# Fitting a helical minibinder to an HxlR-type domain

Arginine makes for an awkward binding surface: its tip is charged and at home in water, while its long stem can pack like a hydrophobic side chain. This site, on an HTH HxlR-type domain-containing protein from Streptosporangiaceae, mixes arginines with aromatic and aliphatic residues, so a binder has to accommodate both charge and grease.

Target sequence: MGRQESSAEFSDPTPVFQPLQLPPPASNAFDVLTRRWVPQVLYLLCQRQARFSELARALPTMSRRVLMQRLRQLEDEQLIQRIVTPGPPTRITYEITDLGAGLGATLRHAEMWGERYLKARPLP

The starting design, a 64-residue minibinder, met the site with two helices: VSELVRLFIDVFFRLYGIVERIFRERPERAGGRDRRWRRRLRDEIEDILVRAFERFLREAEAEQ

Every structure and binding effect here was computed, not measured. Each step modified the running best and was compared with it.

## The second helix beside the target's F52

Step 1 was F53K, replacing a binder phenylalanine that rested against the target's F52 and M68. The predicted effect on binding was unfavorable. The variant could not be placed reliably on the target, probably because a charged amine suits these hydrophobic neighbors poorly.

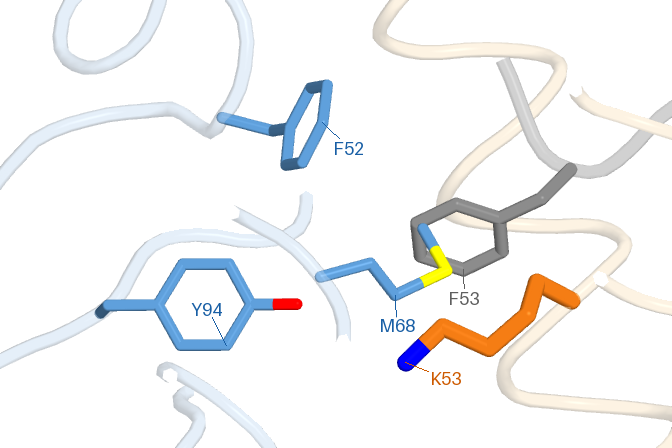
F53K beside the target's F52, M68 and Y94, with the old side chain gray, the new one orange and target residues blue. These views use one predicted model apiece and draw its polar contacts as dashes; some don't hold up in repeat predictions, and the text doesn't count them.

In step 2, E54D shortened a binder glutamate that lay against the target's F52 and R64 and formed a salt bridge with the latter. Given this substitution, the model expected diminished binding. No dependable bound structure emerged. Aspartate keeps the charge, so reach may matter here.

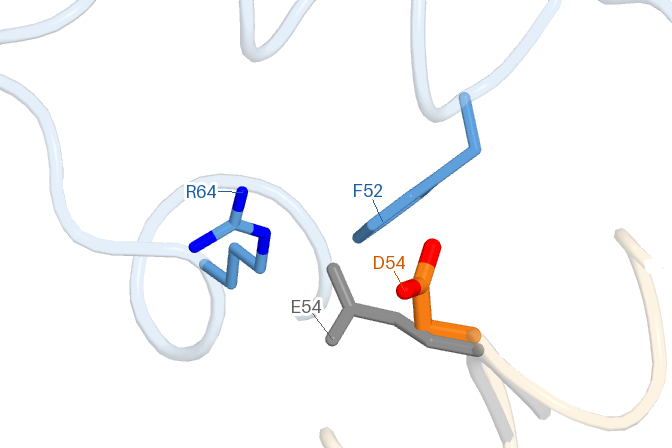
E54D, overlaid on the earlier pose, with the target's F52 and R64.

Step 3 paired V1L, at a binder residue that only grazed the target's T90, with F53R, at the ring contacting the target's F52 and M68. Relative to the running best, the pair made a poorer predicted binder, with an uncertain placement. A charge at position 53 was again a plausible cause, though the substitutions were not separated.

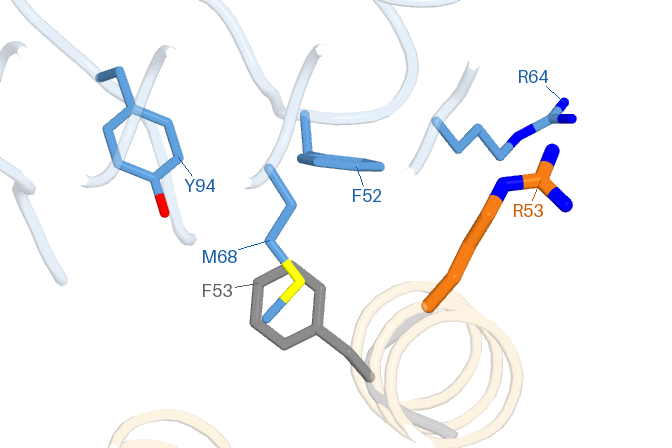
F53R, overlaid on the earlier pose, near the target's F52, R64, M68 and Y94.

## Around the rim

Step 4, G17S, added a side chain where the first helix brushed the target's R72. The predicted outcome was essentially no change in affinity. The serine settled against R72, while the binder's R42 came close to the like-charged target R65. Any small gain may have been offset, and glycine stayed.

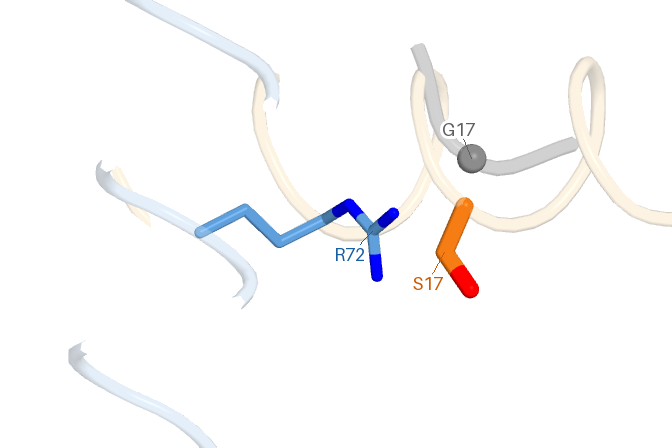
G17S next to the target's R72.

Step 5 tested E61H. The binder's glutamate had leaned on the target's I92 and hydrogen-bonded to its backbone. The variant's predicted binding was weaker than that of the running best, and its position was unresolved. Histidine may have been unable to reproduce that bond, and it also gave up a negative charge near target arginines.

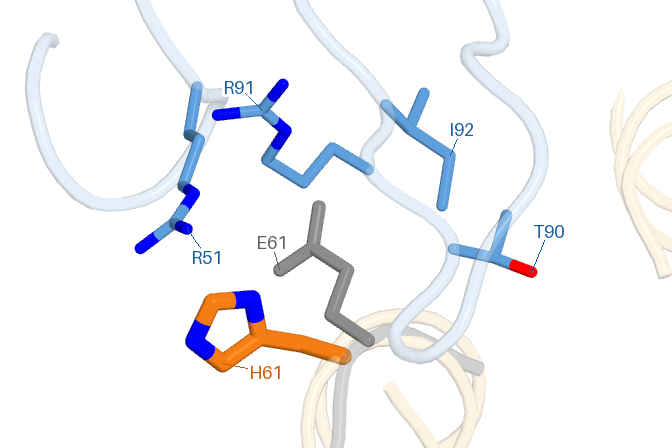
E61H, overlaid on the earlier pose, with the target's R51, T90, R91 and I92.

## Along the second helix

Step 6 combined E54F, removing the binder's salt bridge to the target's R64, with A60L, enlarging an alanine that skimmed the target's T90 and I92. Of the two designs, the better predicted binder was the running best. The variant had no trustworthy pose. Losing the glutamate would fit step 2, but neither substitution could be blamed alone.

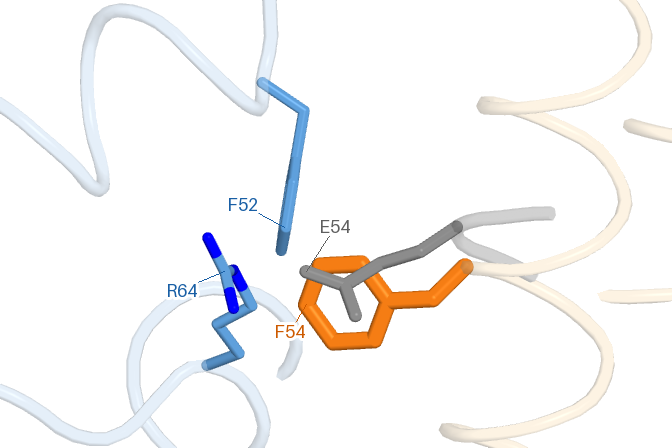
E54F beside the target's F52 and R64.

Step 7, F53Y, added a hydroxyl to the binder ring lying against the target's F52 and M68. The predicted effect was favorable. Tyrosine kept both contacts and gained a hydrogen bond to the target's Y94, although the binder's E46 lost its salt bridge to target R65. Unlike lysine or arginine, it apparently offered a polar tip without sacrificing aromatic packing. This variant became the running best.

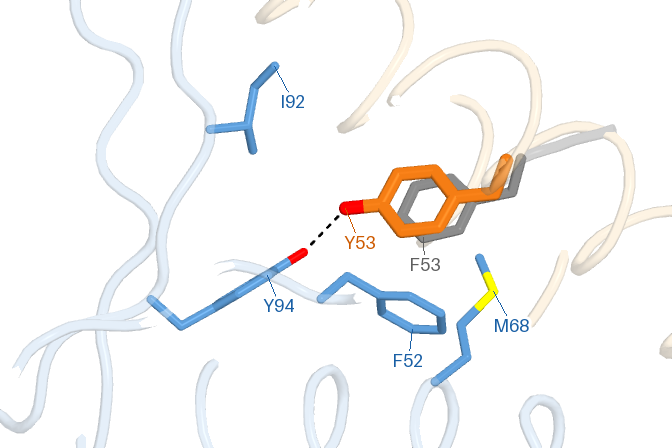
F53Y among the target's F52, M68, I92 and Y94.

Step 8 was A62Y, near the binder's C-terminus, where alanine had no lasting contact with the target. The model expected diminished binding. Tyrosine found no partner either. Elsewhere, the binder's E46 gained a hydrogen bond to target Q69 and its Y16 lost one to the backbone of target R65, but these shifts do not clearly explain the result.

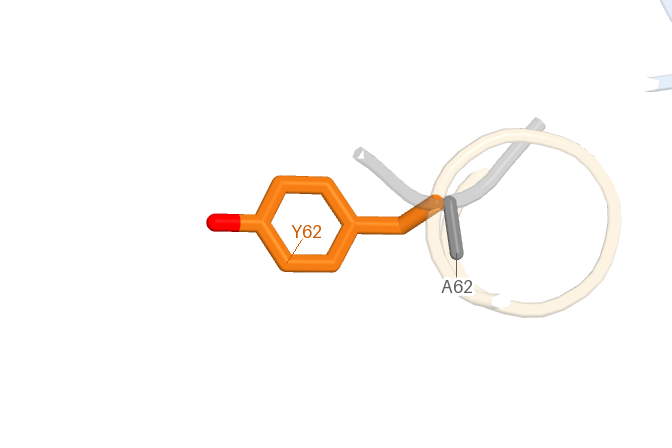
A62Y, with no target residue close enough to be drawn.

## Across the two helices

Step 9 brought together F13I and E54N. The binder's F13 had nestled among the target's M68, L71, R72 and Y94, while its E54 paired with target R64. Relative to the running best, this made a far poorer predicted binder, with no reliable pose. A ring and a charge disappeared together, so their contributions could not be untangled.

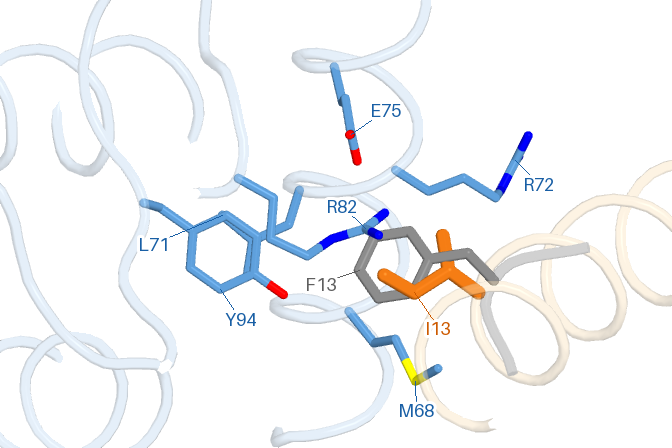
F13I, overlaid on the earlier pose, with the target's M68, L71, R72, E75, R82 and Y94.

In step 10, L57E put a carboxylate in place of a binder leucine that touched the target's F52 and I92. The predicted outcome was a large gain of affinity. The glutamate lay against the target's R51 and hydrogen-bonded to the backbone of its F52 and S53, and to the S53 side chain. Backbone NH groups and a serine hydroxyl are good partners for a carboxylate, and leucine could satisfy neither, which likely explains the gain.

The binder's V50 and F56 also picked up contacts with target F52 and I92 respectively, perhaps covering for the leucine, while its F13 and Y16 lost some contacts. L57E joined F53Y in the running best.

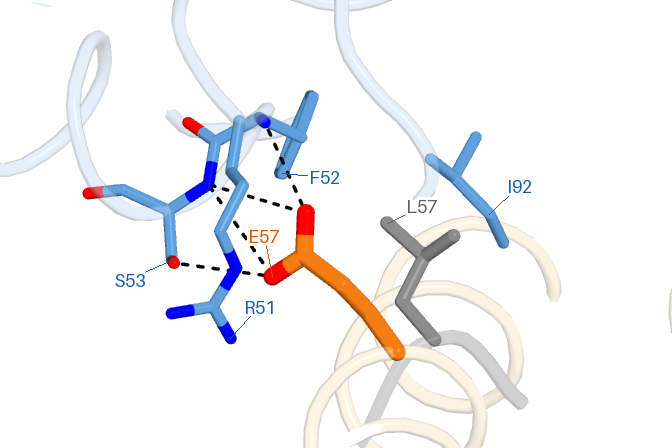
L57E with the target's R51, F52, S53 and I92.

Step 11, R38Y, changed a second-helix arginine that made no persistent contact with the target. The variant's predicted binding was far weaker than that of the running best. Tyrosine stayed clear of the target too, yet contacts shifted elsewhere: the binder's D10 gained a salt bridge to target R82, its E20 lost one to target R72, and its V5 and Y16 lost packing. The effect was presumably indirect, and the contacts leave its size unexplained.

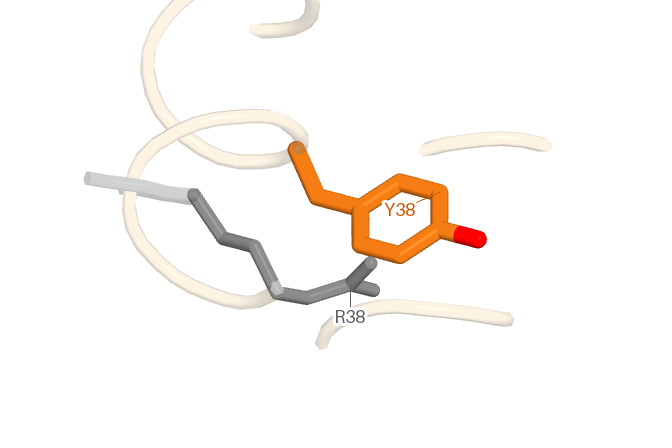
R38Y, with the old binder overlaid on the new pose and no target residue close enough to be drawn.

## The first helix and its neighbors

Step 12, E20Q, neutralized a binder glutamate that formed a salt bridge with the target's R72. Neither the variant nor the running best was clearly the better predicted binder. Glutamine made no stable target contact, while the binder's F12 and E54 gained packing on target M68 and S53 respectively. The bridge may have been worth little, or the new packing compensated. E20 stayed.

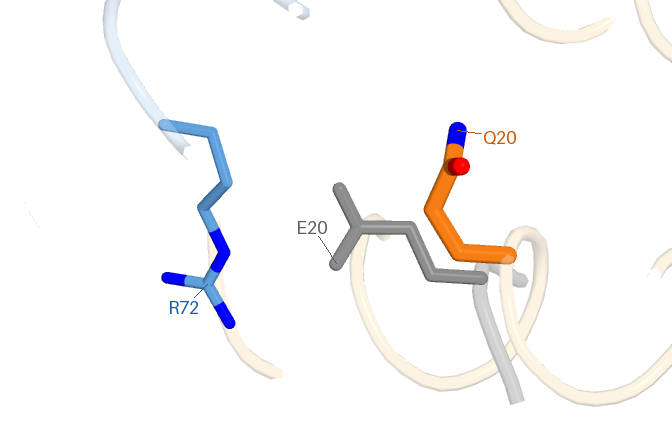
E20Q near the target's R72.

Step 13 was F13L, at a binder ring that now contacted the target's M68, R72 and R82. The predicted effect was strongly unfavorable, and no convincing complex was found. Leucine's branched shape may have fitted badly in this design, although that would not mean only a ring could serve.

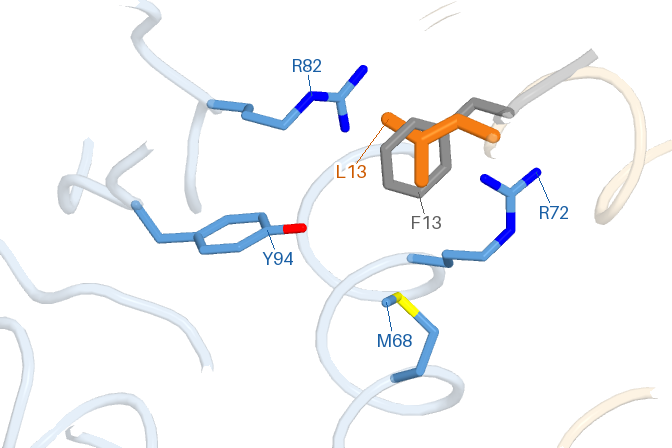
F13L, overlaid on the earlier pose, with the target's M68, R72, R82 and Y94.

In step 14, R6V replaced a binder arginine that lay along the target's V84 and hydrogen-bonded to its backbone. The model expected greatly diminished binding and could not settle on a pose. Valine's side chain cannot make that bond and is less comfortable in a helix, and either could have contributed.

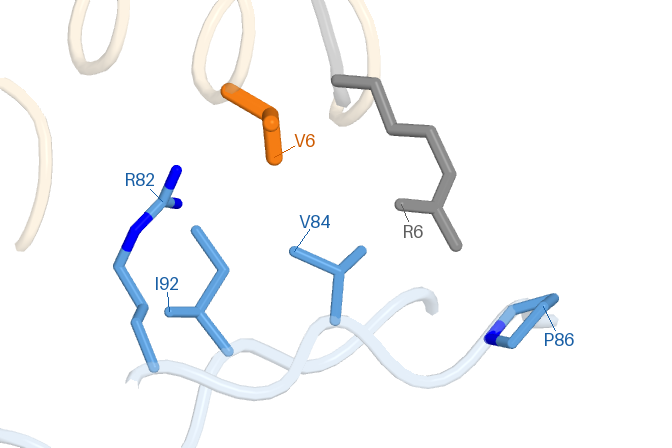
R6V, overlaid on the earlier pose, near the target's R82, V84, P86 and I92.

Step 15 joined Y16W, at a binder tyrosine resting on the target's M68 and R72, with A60L, at the alanine that just reached target T90. Relative to the running best, the pair made a better predicted binder. Tryptophan spanned the target's M68, Q69 and R72, and leucine fitted against its T90 and I92. The binder's F12 also reached target M68, while its R6 let go of target V84.

Larger side chains probably covered more surface, but the credit cannot be divided, since A60L's earlier appearance was also in a pair. Both substitutions were carried forward.

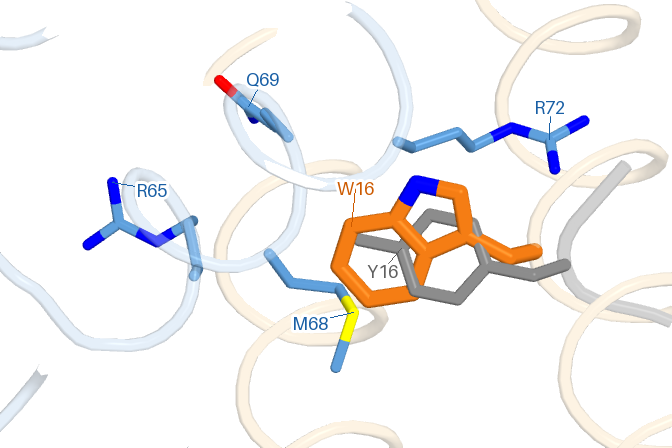
Y16W beside the target's R65, M68, Q69 and R72.

Step 16, F13S, removed the binder ring that lay against the target's M68 and R82. The predicted outcome was about the same affinity. Serine made only glancing contact with the target's R72 and R82. With the binder's W16 and F12 now covering M68, position 13 may have mattered less than when isoleucine and leucine were tried, though the contacts do not settle this. F13 was retained.

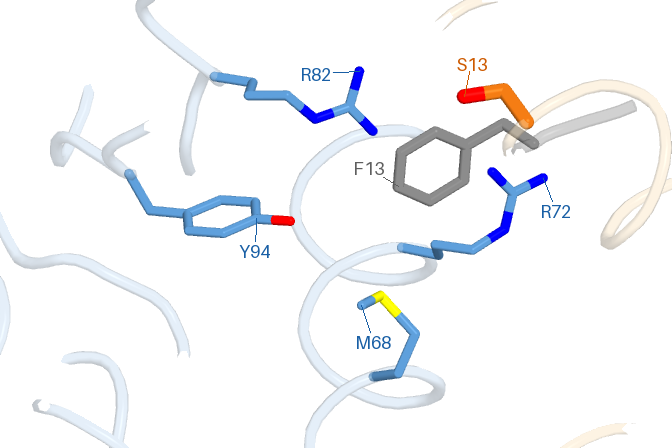
F13S with the target's M68, R72, R82 and Y94.

## The whole interface

The best design overall came from step 15 and carried Y16W, F53Y, L57E and A60L. Its modelled interface was confident, and its predicted binding was far better than the starting design's.

Final sequence: VSELVRLFIDVFFRLWGIVERIFRERPERAGGRDRRWRRRLRDEIEDILVRAYERFERELEAEQ

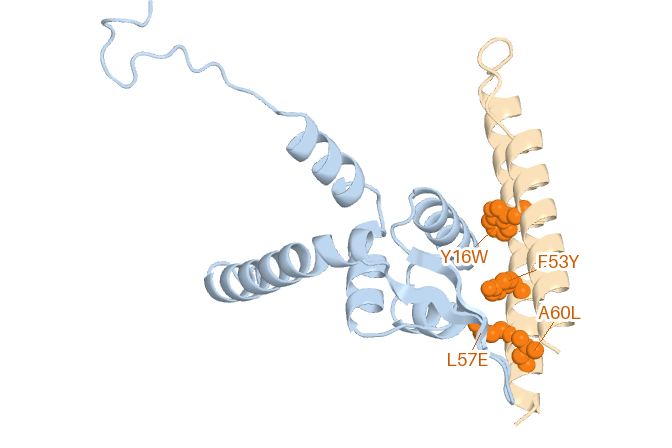
The final complex, with the target pale blue, the binder pale orange and side chains that differ from the start as orange spheres.

The predictions favor a hydrophobic center bordered by well-placed acids. On the binder, position 53 wants an aromatic ring against the target's F52 and M68, preferably tyrosine to reach its Y94. Position 57 wants glutamate for the backbone and hydroxyl around target S53, and position 54 a full-length glutamate for target R64. Tryptophan at 16 and leucine at 60 were favored as a pair. The binder's D43 and D47, never varied, paired with target R65, and its E61 ended up paired with target R51 and R91.

The predictions argue against a positive charge at binder position 53, aspartate at 54, histidine at 61, valine at 6, and tyrosine at 38 or 62, even though those two lay off the interface. Position 13 calls for caution: leucine was strongly disfavored, yet serine was tolerated in the final design.